Designing a minibinder against a Strongyloidea WAP domain

A backbone polar group is an awkward thing to bind. It is content in water, so a binder that covers it must supply a replacement hydrogen bond at the right distance and angle. This site on a WAP domain-containing protein from Strongyloidea posed that problem along its loops, with hydrophobic and charged side chains close by.

Target sequence: MCTVGLRGEPSVDRNNQLIRCGRSSDCSQGQMCDPNTRVCCKGNNRCPKDYVETGETCENGGCERPGDLCHRPKSGKVKICCTVDGP

Starting minibinder: SPSRFARLLQEAMAGEGNQAAFNRAFNRIQQAVIGNDDDDDDDDDEPIQVTAEDVAQFRELVQRNPDYRRHGRILERRLERLLRRA

Folding the sequences together gives this model.
Amino acid sequence: MCTVGLRGEPSVDRNNQLIRCGRSSDCSQGQMCDPNTRVCCKGNNRCPKDYVETGETCENGGCERPGDLCHRPKSGKVKICCTVDGP
Amino acid sequence: SPSRFARLLQEAMAGEGNQAAFNRAFNRIQQAVIGNDDDDDDDDDEPIQVTAEDVAQFRELVQRNPDYRRHGRILERRLERLLRRA
């Protein structure tokens, strides 16, 4: 189950089971590891290299986790929170 | 003669003890170091220049602020790369 703000469908194996992860490299190419639920998600990652979306947006630069980056994606108008990919 | 990175680092140090101020200053450091890695059409943002002393001070700042350690690791790798180019 992917965090609502990530919009991607969860990735499943051939037994229709969720694929768990610690970081995005544990997932198939083009997928990201949801930092909240630790499952692989099919949505495109809009964060810089080594970062992954948290599902939060940040209009005034505030992300919940200390040090998370408030990032403006190339294709979107709403700033998003990015955290370090991995535990 | 403080560099741009040294000035950003001073802002973060001045904000220690004030979580909101520190986080804002840390984000400015992140943007300067990571910034426009995906930006391929603008060279107004020259790679920020850093010295070995700057990197050492940043490492100490991260050590004092363990909640930022994961983010600091990413930045340190990039700073080391920048330092090797200088």

The 86-residue binder met the target with helices 2 and 4. Helix 2 lay against the target's P48, Y51, G67 and L69, while helix 4 reached from the target's P66 to its D50 and C-terminal tail. A script chose the edits, making each mutant from the current lead. Every structure and binding outcome here was computed, and none was measured.

1. Owing to R78K and L82I, both in helix 4, the complex was predicted to strengthen. The old arginine had hydrogen-bonded to the backbone of the target's K49. The lysine instead formed a salt bridge with the target's D50, while the binder's R77 lost its own bridge to that residue. Position 82 had no steady contact before or after. The new pairing may explain the gain, though neither edit was tested alone. This mutant became the current lead.

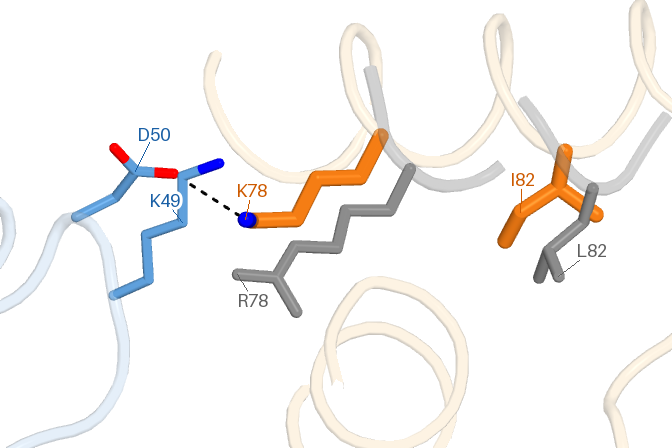
R78K and L82I with target K49 and D50; in close-ups, old side chains are gray, new ones orange and target residues blue. Throughout, dashed lines are the polar contacts of just the one model drawn; only those that persist from model to model count as bonds in the text.

2. The mutant with Q30H in helix 2 and D67E in helix 4 was expected to bind far more weakly than the current lead. Histidine kept Q30's packing on the target's L69 but traded a hydrogen bond to the target's G67 backbone for one to its Y51. Glutamate rested on the target's P66 as aspartate had. New contacts appeared elsewhere, but the binder's K78 lost its salt bridge, and the pair was dropped.

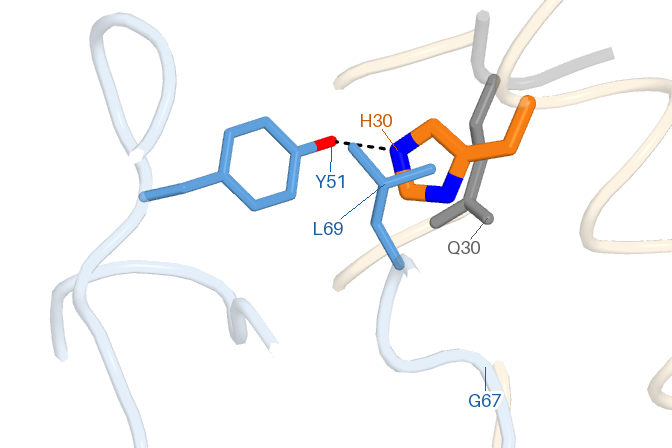
Q30H with target Y51, G67 and L69.

3. For D41E in a loop and R70K in helix 4, the prediction was essentially unchanged binding. Position 41 stayed clear of the target. The arginine had hydrogen-bonded to the backbone of the target's V84 and G86 and leaned on its P87. Lysine kept the G86 bond and packed against V84 and P87, suggesting that another long, positive donor could serve this tail. The current lead stayed.

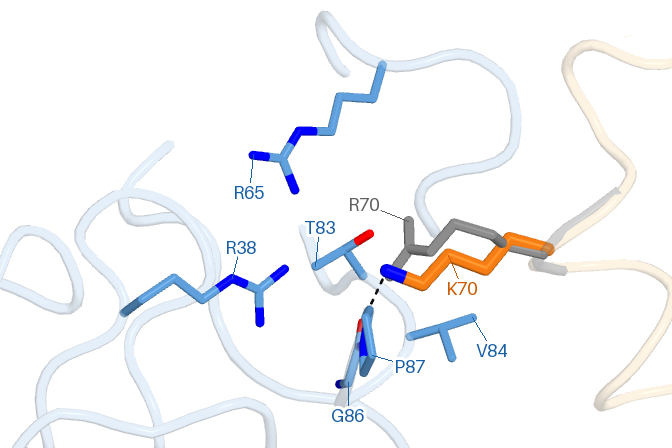
R70K with target R38, R65, V84, G86 and P87.

4. With I34V in helix 2, the modelled complex grew stronger. Valine touched the target's P48 and Y51 just as isoleucine had, with one carbon fewer. Elsewhere, the binder's R70 no longer sat close to the target's like-charged R38. The smaller side chain may have let the helix settle more comfortably, although its own contacts did not explain the gain. I34V was carried forward.

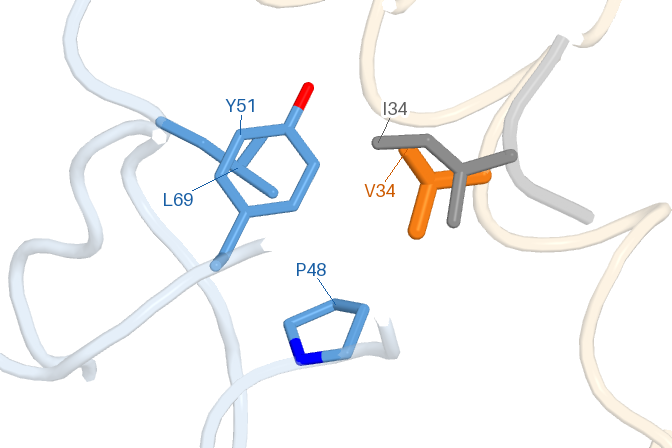
I34V with target P48, Y51 and L69.

5. The D67N mutant was predicted to bind on par with the current lead. In helix 4, the aspartate had rested against the target's P66, which asparagine only grazed. Proline offers no charge to pair with, so the acid's charge was probably contributing little. The edit was not kept.

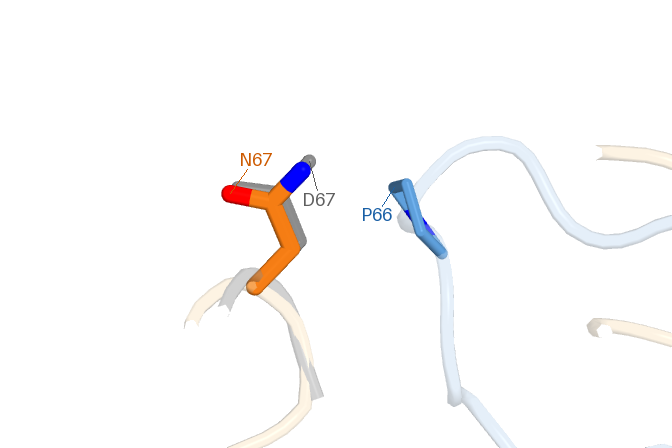
D67N with target P66.

6. For Q31N in helix 2 and D40Q in a loop, the computed verdict was weaker binding. Q31 had lain against the target's L69 and hydrogen-bonded to the backbone of its C70. Asparagine, one methylene shorter, lost that bond and hardly reached L69. Position 40 had no lasting contact either way, making lost reach the likelier cause. Both edits were discarded.

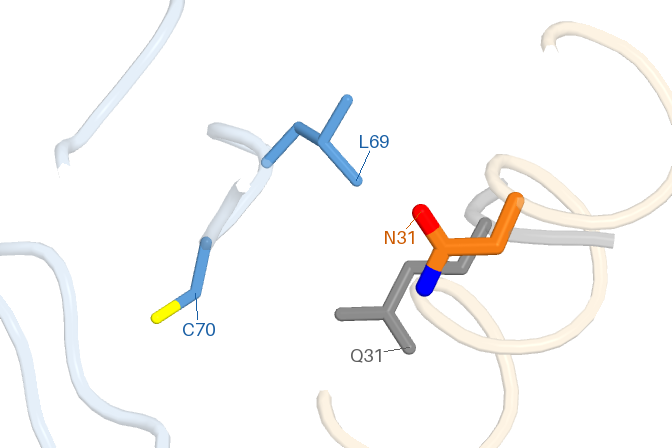
Q31N with target L69 and C70.

7. Owing to Q30R and V34L in helix 2, the predicted complex weakened sharply. Arginine preserved the glutamine's contacts with the target's G67 and L69, but leucine lost valine's hold on its P48 and Y51. The binder's F26, N27 and K78 also lost contacts. Leucine branches farther from the backbone than valine and may have fitted poorly, though the arginine could share the blame. Neither was kept.

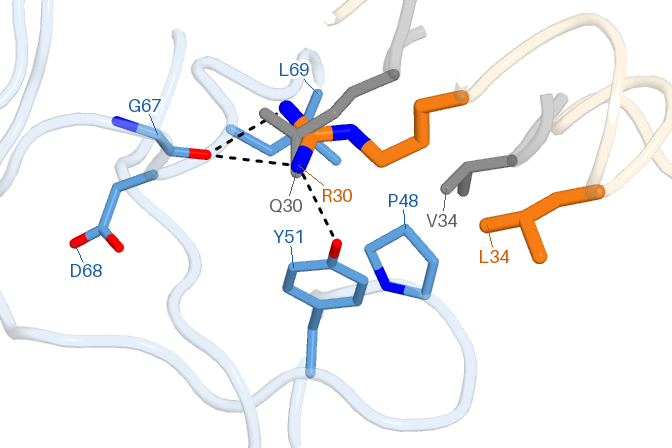
Q30R and V34L with target P48, Y51, G67 and L69.

8. The mutant carrying N27D and Q31Y, both in helix 2, was expected to bind much more weakly than the current lead. N27 had hydrogen-bonded to the backbone of the target's D68 and C70 and touched its L69, whereas aspartate scarcely met any of them. Tyrosine retained Q31's contacts. Asparagine can donate a hydrogen bond and charged aspartate cannot, which plausibly mattered here. The pair was set aside.

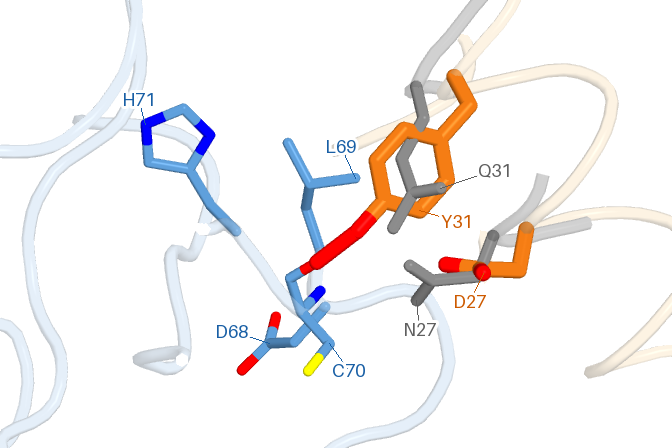
N27D and Q31Y with target D68, L69 and C70.

9. For D40E in a loop and H71T in helix 4, the prediction was improved binding. Aspartate had made no steady contact, but the longer glutamate reached the target's K74 and formed a salt bridge. Threonine kept histidine's contacts with the target's G67 and V84 while giving up those with its D68. The binder's R70 gained contacts with the target's R65 and T83, and the binder's N23 lost a hydrogen bond. Either edit could have driven the gain, and both entered the current lead.

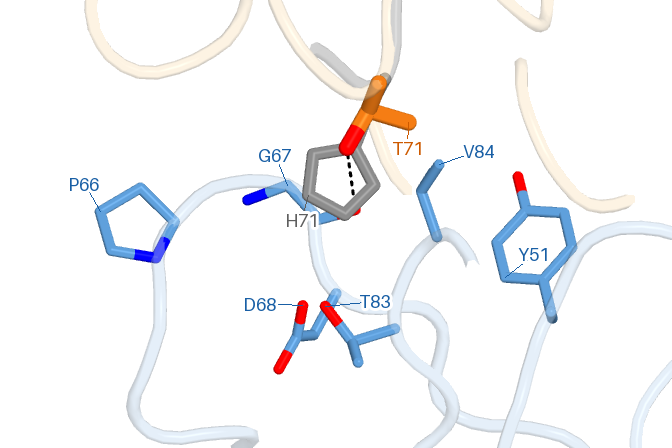
H71T with target G67, D68 and V84.

10. With N36Y in a loop and L75Y in helix 4, the modelled complex became far weaker. Position 36 remained out of contact. L75 had only brushed the target's Y51, while the new tyrosine packed against it and formed a hydrogen bond. However, the binder's V34 lost its contact with Y51, so the added ring may have disrupted a better arrangement. The current lead stood.

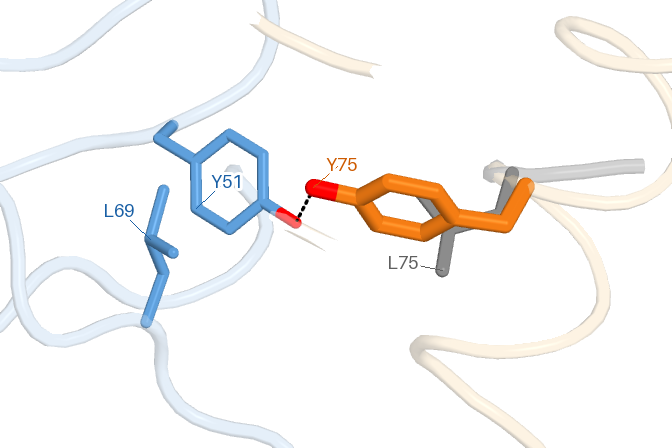
L75Y with target Y51 and L69.

11. The N27P and D67Y mutant was predicted to bind far less well than the current lead. Proline removed N27's hydrogen bond to the target's D68 backbone and, having no backbone NH, may also have distorted helix 2. Tyrosine still lay on the target's P66, while the binder's R70 slipped off the target's R65. Both edits were left behind.

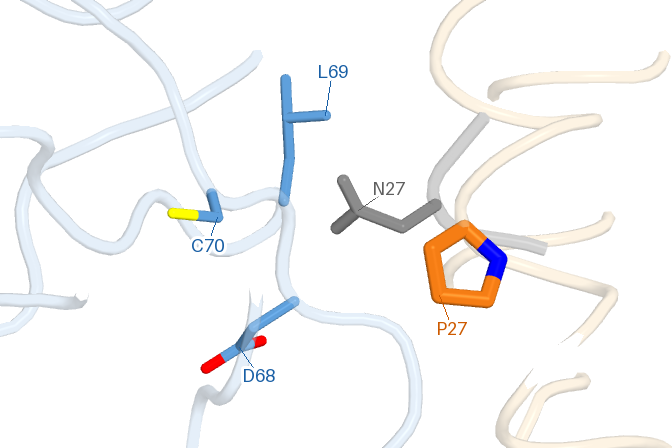
N27P with target D68, L69 and C70.

12. For R70Y, the computed result was a large loss of binding. Despite nearby positive charges, the arginine had hydrogen-bonded to the target's T83 and to the backbone of its V84, G86 and P87. Tyrosine merely skimmed V84 and P87. A rigid ring with one hydroxyl presumably could not replace a flexible, charged donor, and arginine stayed.

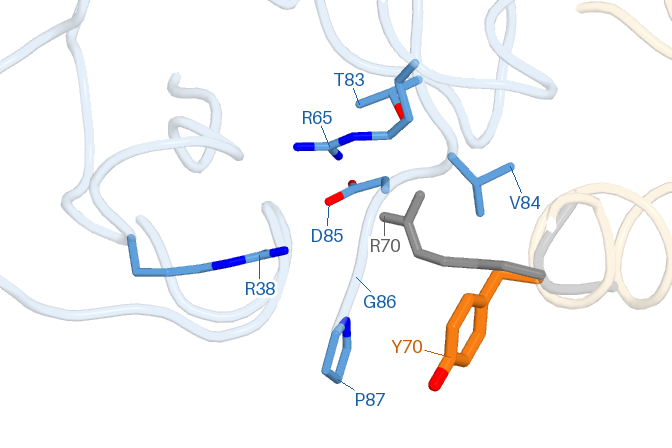
R70Y with target R38, R65, T83, V84, G86 and P87.

13. With N36Q in a loop and I74V in helix 4, the predicted complex held much as before. Position 36 again had no stable contact, and valine sat against the target's V84 just as isoleucine had. That hydrophobic contact apparently did not need the extra carbon. The current lead was retained.

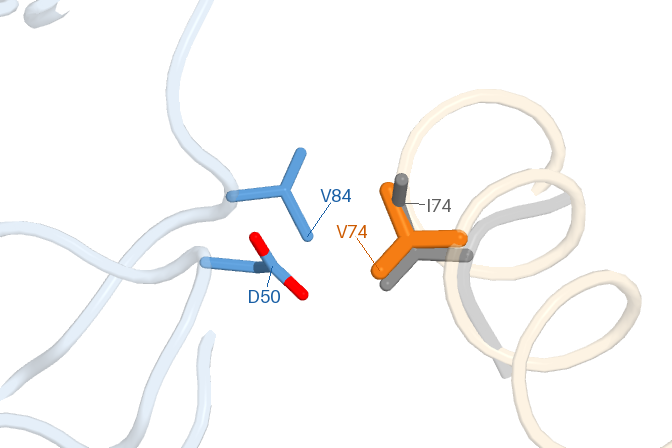
I74V with target D50 and V84.

14. The R70M mutant was expected to bind far more weakly than the current lead. Methionine still touched the target's P87 but made none of arginine's hydrogen bonds. It is long and flexible, so reach alone seemed insufficient. Together with the lysine and tyrosine results, this suggested that the tail preferred a positive hydrogen-bond donor. The edit was dropped.

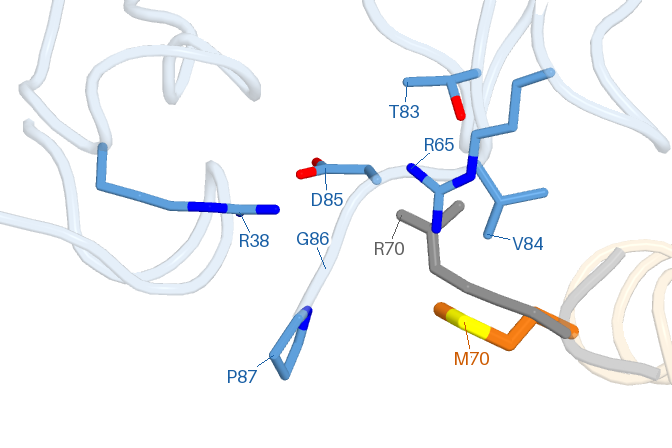
R70M with target R38, R65, T83, V84, G86 and P87.

15. For Q31F and V34F in helix 2, the prediction was much weaker binding. F31 stayed on the target's L69 but had no side-chain group to replace the hydrogen bond to its C70. F34 kept the target's Y51 and lost its P48. The binder's T71 also lost packing, as though the two rings had wedged the partners apart. Neither went forward.

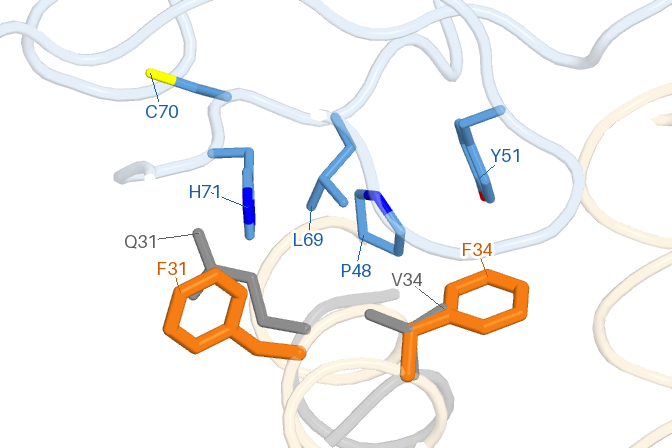
Q31F and V34F with target P48, Y51, L69 and C70.

16. Owing to N36H in a loop and I74D in helix 4, the modelled complex weakened greatly. Position 36 still had no steady partner. Aspartate touched the target's V84 as isoleucine had, but brought a negative charge beside the target's D50, and the binder's Q31 lost its hydrogen bond. Repulsion and the cost of covering a charge were the likely culprits. The pair was rejected.

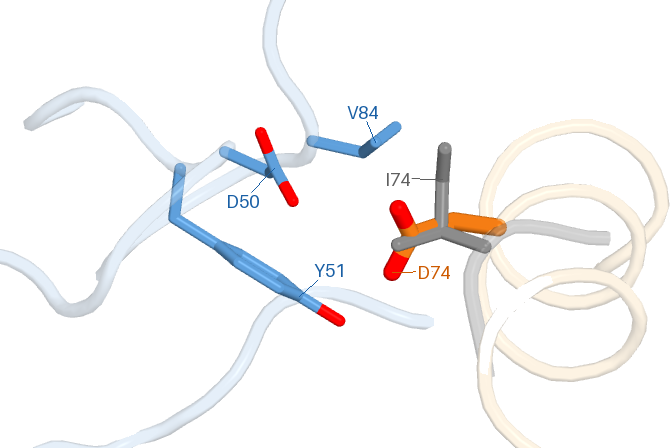
I74D with target D50, Y51 and V84.

17. The mutant with Q30N and V34L in helix 2 was predicted to bind far more weakly than the current lead. Q30 had been hydrogen-bonding to the target's Y51 and to the backbone of its G67 and D68. The shorter asparagine kept only the packing on the target's L69. Leucine made little contact with the target's P48 and Y51, and the binder's R70, T71 and K78 each lost an interaction. Either edit could have been responsible, and neither was kept.

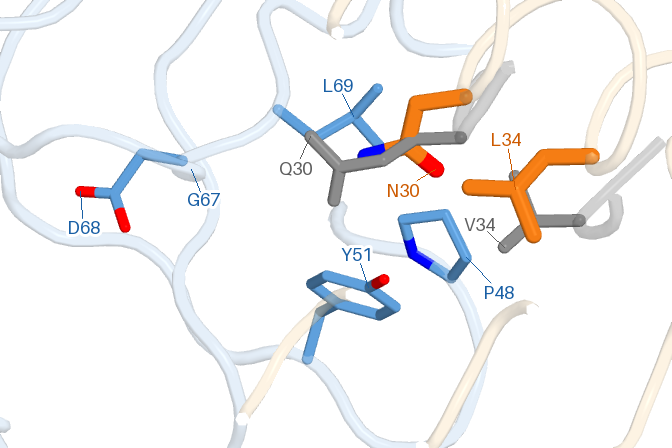
Q30N and V34L with target P48, Y51, G67, D68 and L69.

The best design was mutant 9, carrying I34V, D40E, H71T, R78K and L82I. It was predicted to bind far better than the start, with a confidently modelled interface.

Final sequence: SPSRFARLLQEAMAGEGNQAAFNRAFNRIQQAVVGNDDDEDDDDDEPIQVTAEDVAQFRELVQRNPDYRRTGRILERKLERILRRA

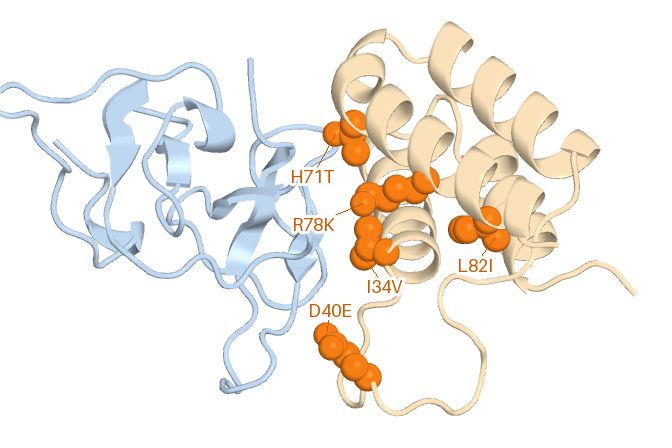
The final complex, with the target pale blue, the binder pale orange and side chains that differ from the start as orange spheres.

For this target, the predictions favored polar side chains that reached its backbone, flanked by compact hydrophobic ones. On binder helix 2, that meant amides at N27, Q30 and Q31 along the target's G67 to C70, and a small valine at 34 against its P48 and Y51. On helix 4, it meant arginine or lysine at 70 for the target's tail, and isoleucine or valine at 74 against its V84. The binder's F26, Y68 and T71 covered the target's G67, while binder E40 and K78 paired with target K74 and D50, respectively.

The predictions most clearly disfavored tyrosine or methionine at binder position 70. From paired edits, and so less certainly, they also argued against shortening either glutamine, replacing N27 with aspartate or proline, putting leucine or phenylalanine at 34 or tyrosine at 75, and placing an acid at 74 beside the target's D50.